Changing a minibinder against a PPOX class F420-dependent enzyme

The target was a PPOX class F420-dependent enzyme from a Gammaproteobacteria bacterium. Its site combined strands, loops and helices, with aromatic, polar and positively charged side chains.

Target sequence: MLLPNEKYLSLRTFRKSGAGVDTPVWFASDYNKKLYIFSAGNAGKIKRLRNSSKSEVTRCDFKGGSLGKWLNCQAFLVEDPAEAERAHSLLISKYGWSMLLTDILSKITGRFPRRIYIRVEL

Starting binder, 63 residues: SLLKKLFKARSDVEDILAEIYNEEDADDYKDLREAKKILEKIYKVLDKLVKKYEKKHGYHHHH

Predicted starting complex, target first:
């Protein structure tokens, strides 16, 4: 259960070329072998996950620097509204005020606050 | 208390920085590049203050 207590994970997703792209992500565990991440719908990781569910995760600092061993996993875009609502609740419970702050940042940059949820299966 | 507020401020700045680093195109936007630089400086100051005050006050209640 070490991963659920981490503040951030580095999520590695892959380009079509096979090159990995590592980004720090907020995540919440459902304590049933699933993690939920949210992302802006236009993020590069969303495009990559539409191409391949292959992913890796590790614990990290806020820059995404690995602090542990990489774990192989599969990551899928959440399509079911009920599942998205559960993911939202888990993330709000963990990050609370910080999610509001990132919404403000998104508005400042001219981006709409559009959340797409990602299910990570370990 | 001041220490609690400093701890929360550091945590909030960390969360914002994590989101900026999550943004793969962040360096393409001047505003996000500038925000990252400023926030990293703020983080360093907050981290130093939290550690200083933790040392002085026997840190046991900030987890």
């Amino acid at each position: 259960m070490l991963l659920p207590n981490e503040k951030y994970l580095s999520l590695r997703t892959f380009r079509k070329s096979g090159a990995g792209v590592d980004t720090p992500v907020w995540f919440a565990s459902d304590y049933n072998k699933k993690l939920y991440i949210f992302s802006a719908g236009n993020a590069g990781k969303i495009k990559r996950l539409r191409n391949s569910s292959k992913s890796e995760v590790t614990r990290c600092d806020f820059k995404g620097g690995s602090l542990g061993k990489w774990l192989n996993c599969q990551a899928f875009l959440v399509e079911d509204p009920a599942e998205a609502e559960r993911a939202h609740s888990l993330l709000i419970s963990k990050y609370g005020w910080s999610m509001l702050l990132t919404d403000i940042l998104s508005k400042i940059t001219g981006r709409f606050p559009r959340r797409i949820y990602i299910r990570v299966e370990l | 208390s001041l220490l609690k507020k400093l701890f929360k401020a550091r945590s909030d700045v960390e969360d914002i920085l994590a989101e900026i680093y999550n943004e793969e195109d962040a360096d393409d936007y001047k505003d996000l590049r500038e925000a990252k630089k400023i926030l990293e400086k703020i983080y360093k100051v907050l981290d130093k203050l939290v550690k200083k005050y933790e040392k002085k006050h026997g840190y046991h209640h900030h987890h």

Every structure and binding outcome here was computed, and none was measured. Each round made changes to the baseline, meaning the best design so far. The starting binder could not be placed on the target with confidence.

In round 1, introducing D12F/A18V was predicted to raise binding greatly. On the binder's first helix, F12 now lay against target W97, and V18 nestled among target Y8, P24, V25, W26 and F62. Both added nonpolar surface that probably suited these rings, though their contributions could not be separated. This became the baseline.

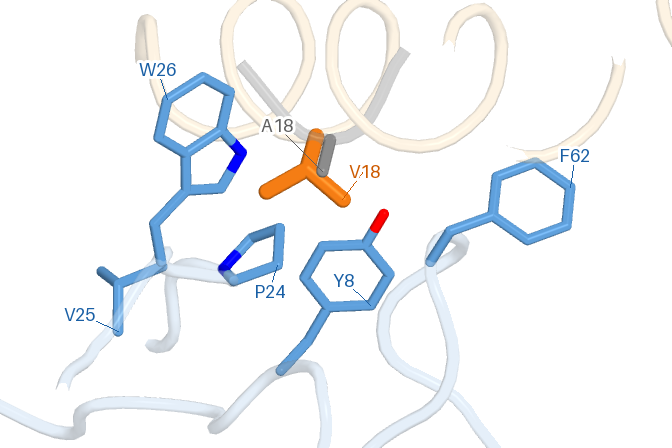
A18V is shown with the old side chain in gray, the new in orange, and target Y8, P24, V25, W26 and F62 in blue. These views use one predicted model apiece and draw its polar contacts as dashes; some don't hold up in repeat predictions, and the text doesn't count them.

In round 2's E14Q/D15N variant, the modelled bond with the target was weaker than in the baseline. Both binder acids had formed salt bridges with target K7. The amides kept much of the packing and hydrogen bonding, so the lost negative charge was the likely cost. The baseline stayed.

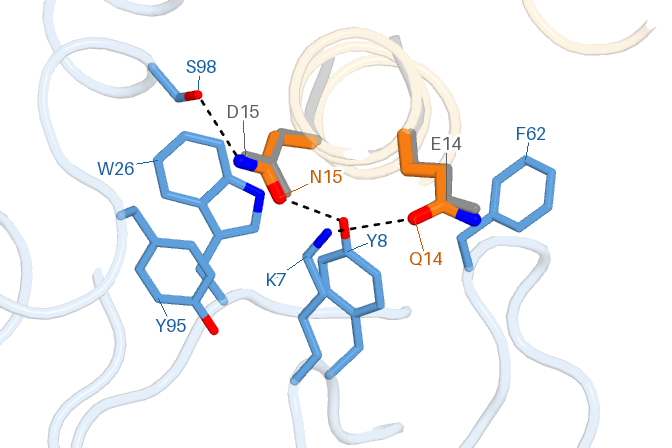
E14Q/D15N is shown with target K7, Y8, W26, F62 and S98.

Predicted affinity after round 3's D15K/Y29N stood far below the baseline's, with no reliable placement. Binder D15 had paired with target K7 and hydrogen-bonded to Y8, W26 and S98, while binder Y29, in a loop, had touched target R111. A lysine facing K7 could have been repelled. Neither change was kept.

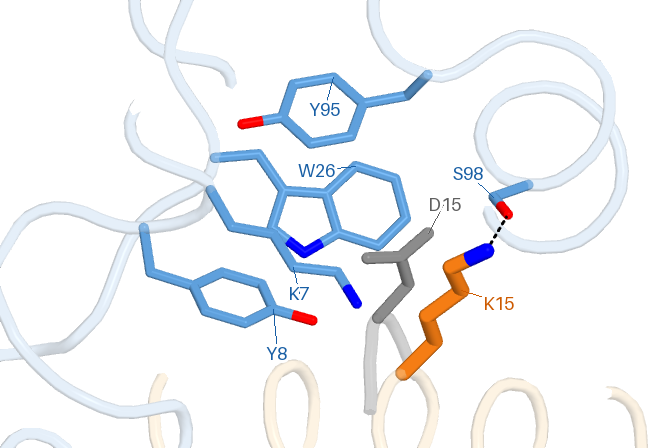
D15K is shown with target K7, Y8, W26, Y95 and S98.

With N22Y/E23F in round 4, the binder was predicted to grip far worse, and its position became uncertain. Binder N22 had hydrogen-bonded to target T23 and K45, whereas neighbouring E23 only grazed target F112. A ring may have been too bulky for position 22's polar niche. The pair was dropped.

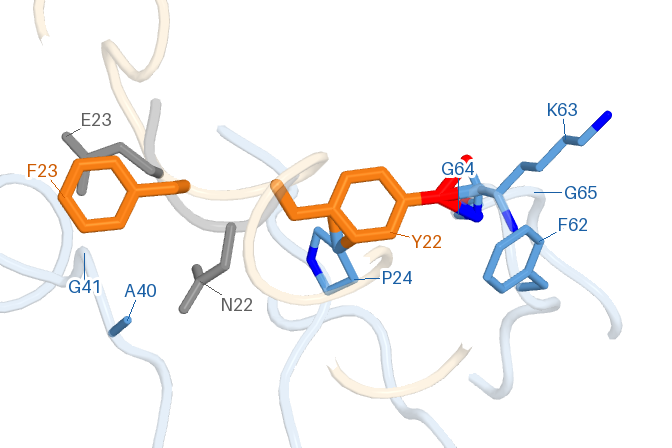
N22Y/E23F is shown with target P24, A40, G41, F62 and K63.

After round 5's E24D/D31N, the binder was expected to hold on more loosely than the baseline. In the binder's loop, the shorter D24 kept the salt bridge to target R48 but lost packing on target T23. On the second helix, N31 touched target T109 and gave up a salt bridge to R111. Either loss could have mattered, and the baseline stayed.

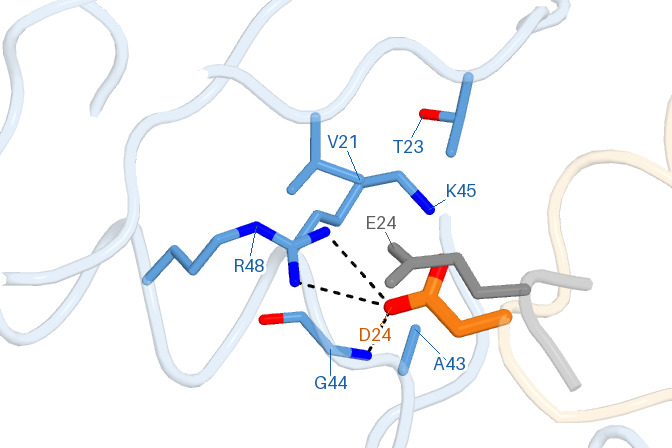
E24D is shown with target T23, G44, K45 and R48.

Introducing E19A/E23Y in round 6 was predicted to leave binding about the same. Binder A19 still touched target W26 and gained T102, but lost the glutamate's hydrogen bond to W26 and contact with F38. Binder Y23 reached target A40 and R111. Gains may have offset losses, and the pair was not adopted.

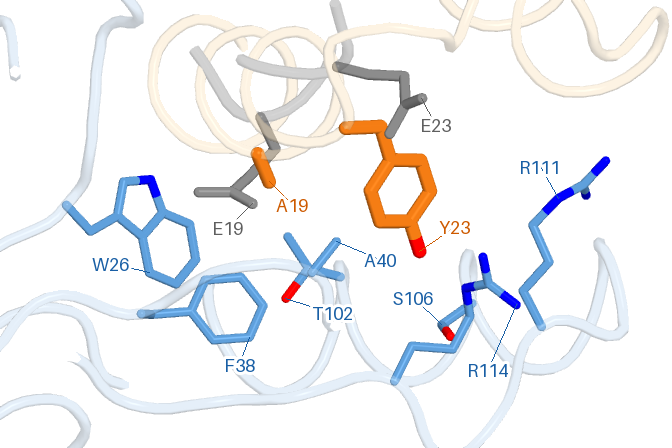
E19A/E23Y is shown with target W26, F38, A40, T102 and R111.

In round 7's L17P/E24V variant, the computed bond was far weaker, with no dependable binding position. Binder L17 had rested on target F62, and proline there probably disrupted the first helix. Valine could not replace binder E24's salt bridge to target R48. Both were discarded.

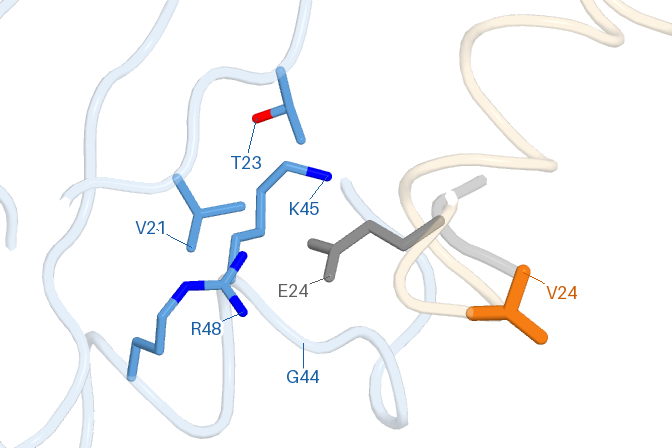
E24V is shown with target T23, G44, K45 and R48.

Predicted affinity after round 8's E14K/I16R stood below the baseline's. Binder K14 kept its packing on target Y8 and F62 but lost the salt bridge to K7. Binder R16 kept the isoleucine's contact with target L101, reached W26 and hydrogen-bonded to T102 and the S98 backbone. Reversing the charge near K7 perhaps outweighed these additions. The baseline stayed.

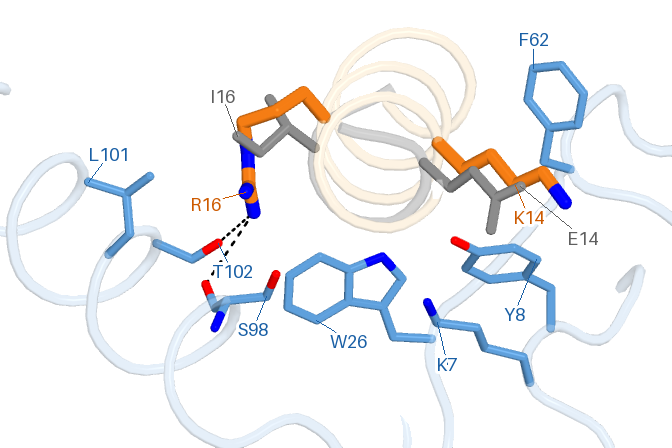
E14K/I16R is shown with target K7, Y8, W26, S98, L101 and T102.

With E19Q/N22S in round 9, the modelled binder gripped far better. Binder Q19 lost a hydrogen bond to target W26 but still packed against W26 and F38, now without a charge. Binder S22 kept hydrogen bonding to target K45 and exchanged T23 for the P24 backbone. A neutral group beside the rings and a smaller one in the niche may both have helped. This became the baseline.

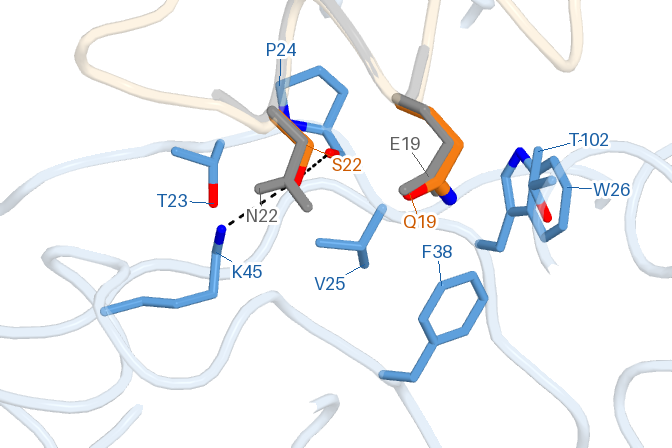
E19Q/N22S is shown with target T23, P24, W26, F38 and K45.

After round 10's Y29E/L32K, the predicted hold was looser than the baseline's. Binder Y29 had only brushed target R111, and E29 found no lasting partner. Binder L32, on the second helix, had packed against target R111 and F112, whereas K32 brought a probably unfavorable positive charge near R111. Neither was kept.

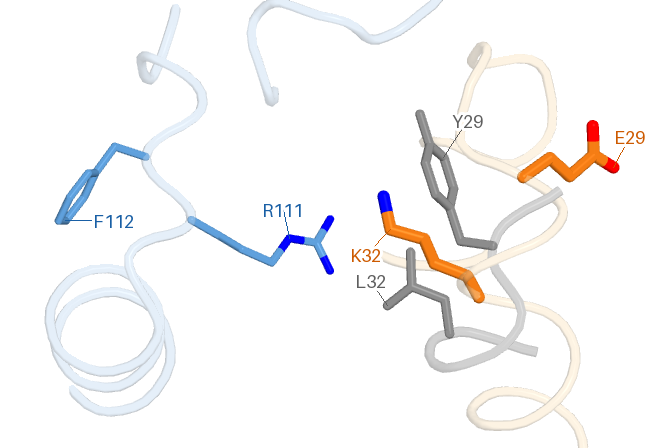
Y29E/L32K is shown with target R111 and F112.

Introducing I16Q/E23M in round 11 was predicted to raise binding. Binder I16 had by then only skimmed target S98 and T102, while Q16 hydrogen-bonded to S98. Binder M23 lay against target G41, where the glutamate had touched F112. Either new contact could have helped, although binder E24 lost a hydrogen bond to the target's K45 backbone. This became the baseline.

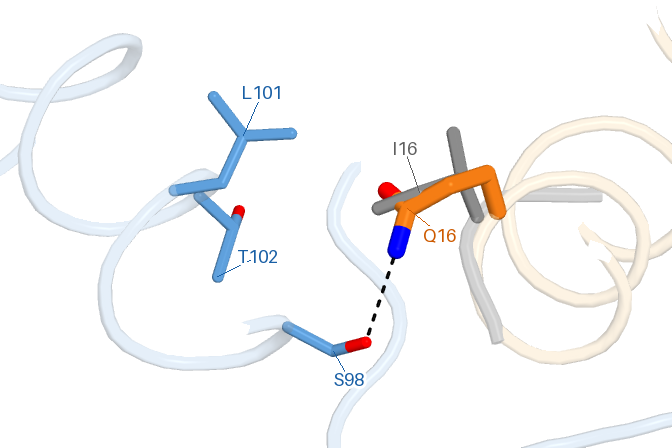
I16Q is shown with target S98, L101 and T102.

In round 12's Q19T/Y21H variant, the modelled bond was weaker. In the current baseline, binder Q19 packed on target W26 and F38 and hydrogen-bonded to the F38 and A40 backbone. Threonine, probably too short, scarcely reached W26. Binder H21 kept the tyrosine's contact with target P24 but lost F62 and K63. The baseline stayed.

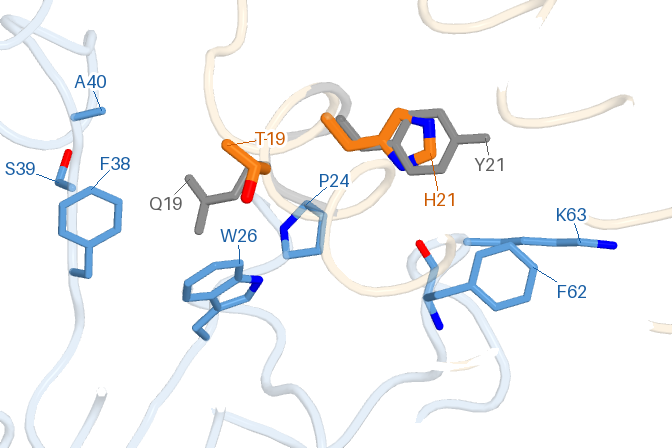
Q19T/Y21H is shown with target P24, W26, F38, A40, F62 and K63.

Predicted affinity after round 13's F12W/D15S stood below the baseline's. Binder W12 touched target S98 and L101 but, despite its size, lost W97. Binder S15 retained backbone hydrogen bonds to target Y8 and W26, yet lost the K7 salt bridge and the side-chain bonds to Y8 and S98. Both losses were plausible causes, and the pair was dropped.

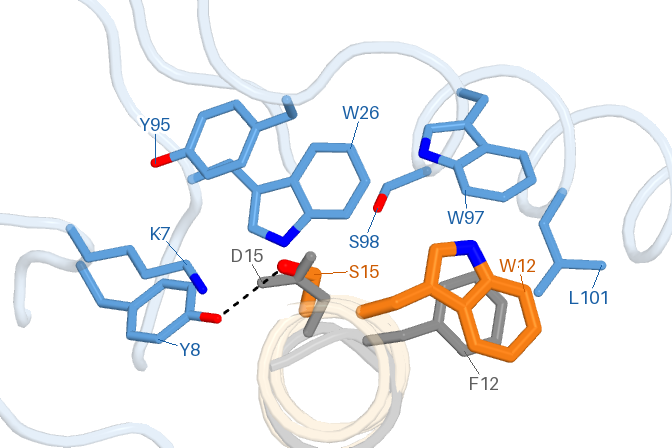
F12W/D15S is shown with target K7, Y8, W26, W97, S98 and L101.

With S11D/Q19E in round 14, the binder was expected to grip worse. Binder D11 turned a hydrogen bond to target K7 into a salt bridge. Binder E19, however, left target W26, F38 and A40 for T102. Unlike glutamine, charged glutamate cannot donate a side-chain hydrogen bond to a backbone carbonyl, which may explain the shift. The baseline stayed.

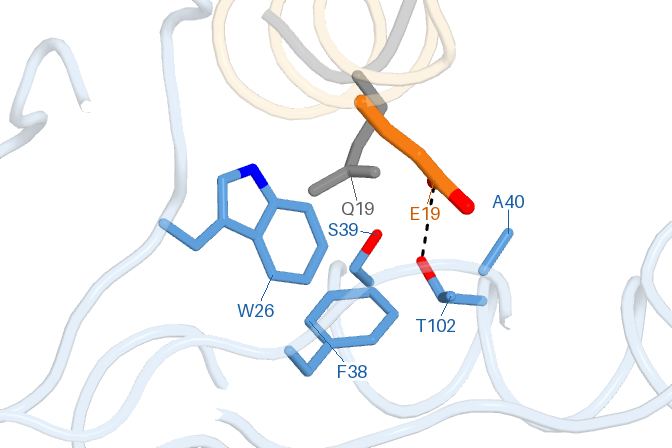
Q19E is shown with target W26, F38, A40 and T102.

After round 15's F12L/E24Q, the computed hold was looser than the baseline's. The smaller binder L12 kept target W97 and S98 but lost L101. Binder Q24 still touched target T23 and hydrogen-bonded to the target's D22 backbone, apparently a poor trade for the R48 salt bridge. Neither change was kept.

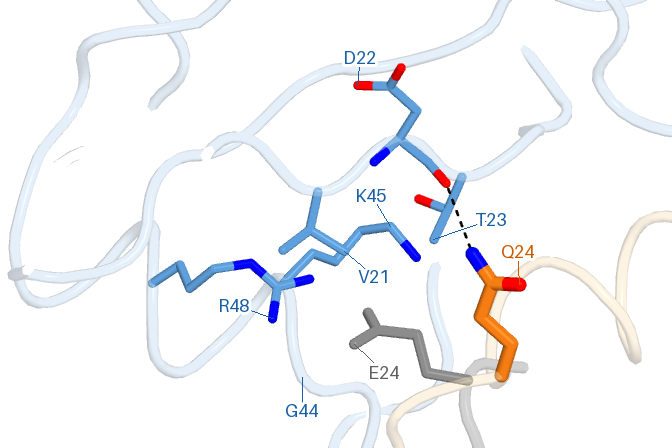
E24Q is shown with target D22, T23 and R48.

Introducing F12D/S22N in round 16 was predicted to lower binding greatly. Both changes restored starting residues. Binder D12 hardly reached target S98 and lost W97 and L101, probably being too short and charged for that patch. Binder N22 kept backbone hydrogen bonds involving target P24 and K45 but lost serine's bonds to the S39 and K45 side chains. The baseline stayed.

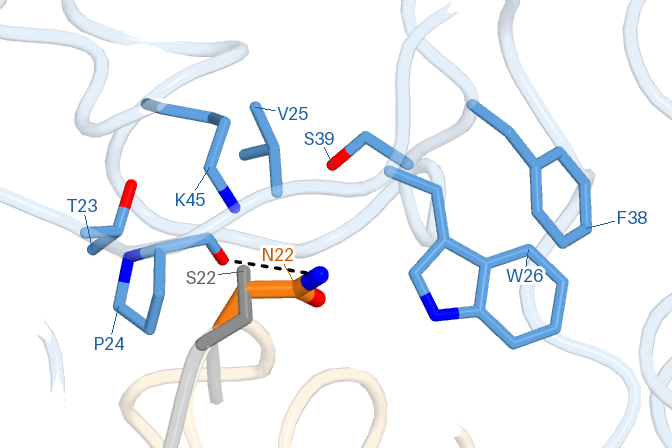
S22N is shown with target P24, S39 and K45.

The best design overall came from round 11 and carried D12F/I16Q/A18V/E19Q/N22S/E23M. It had a confidently modelled interface and far better predicted binding than the start.

Final binder: SLLKKLFKARSFVEDQLVQIYSMEDADDYKDLREAKKILEKIYKVLDKLVKKYEKKHGYHHHH

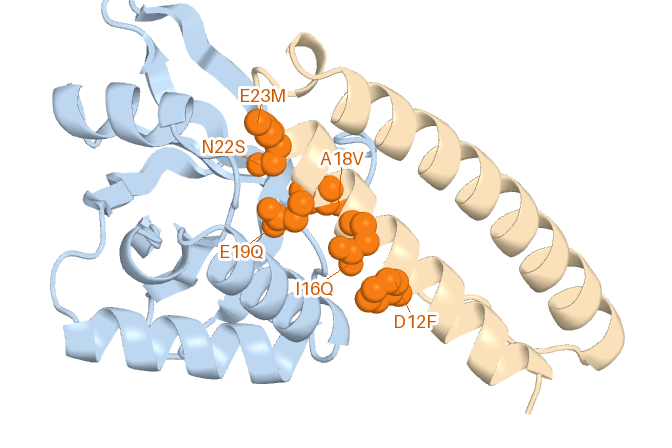
The whole complex is shown with the target in pale blue, the binder in pale orange and the changed side chains as orange spheres.

The predictions favored an interface carried by the binder's first helix and the following loop, although paired changes left each position's role an inference. For packing, they favored binder F12 against target W97 and L101, V18 among target Y8, W26 and F62, and L17 and Y21 on target F62. For charge, they favored acids at binder positions 14 and 15 facing target K7, and glutamate at 24 facing target R48. Neutral polar residues suited the spaces between: binder Q16 at target S98, Q19 at the target's F38 and A40 backbone, and a small S22 by target S39 and K45. Binder position 23, holding methionine, seemed more permissive.

The predictions argued against removing or reversing the charges at binder positions 14, 15 and 24, or placing lysine near target R111. They also disfavored proline within the first helix, bulk at 22, glutamate or threonine in place of Q19, and each replacement tried for F12.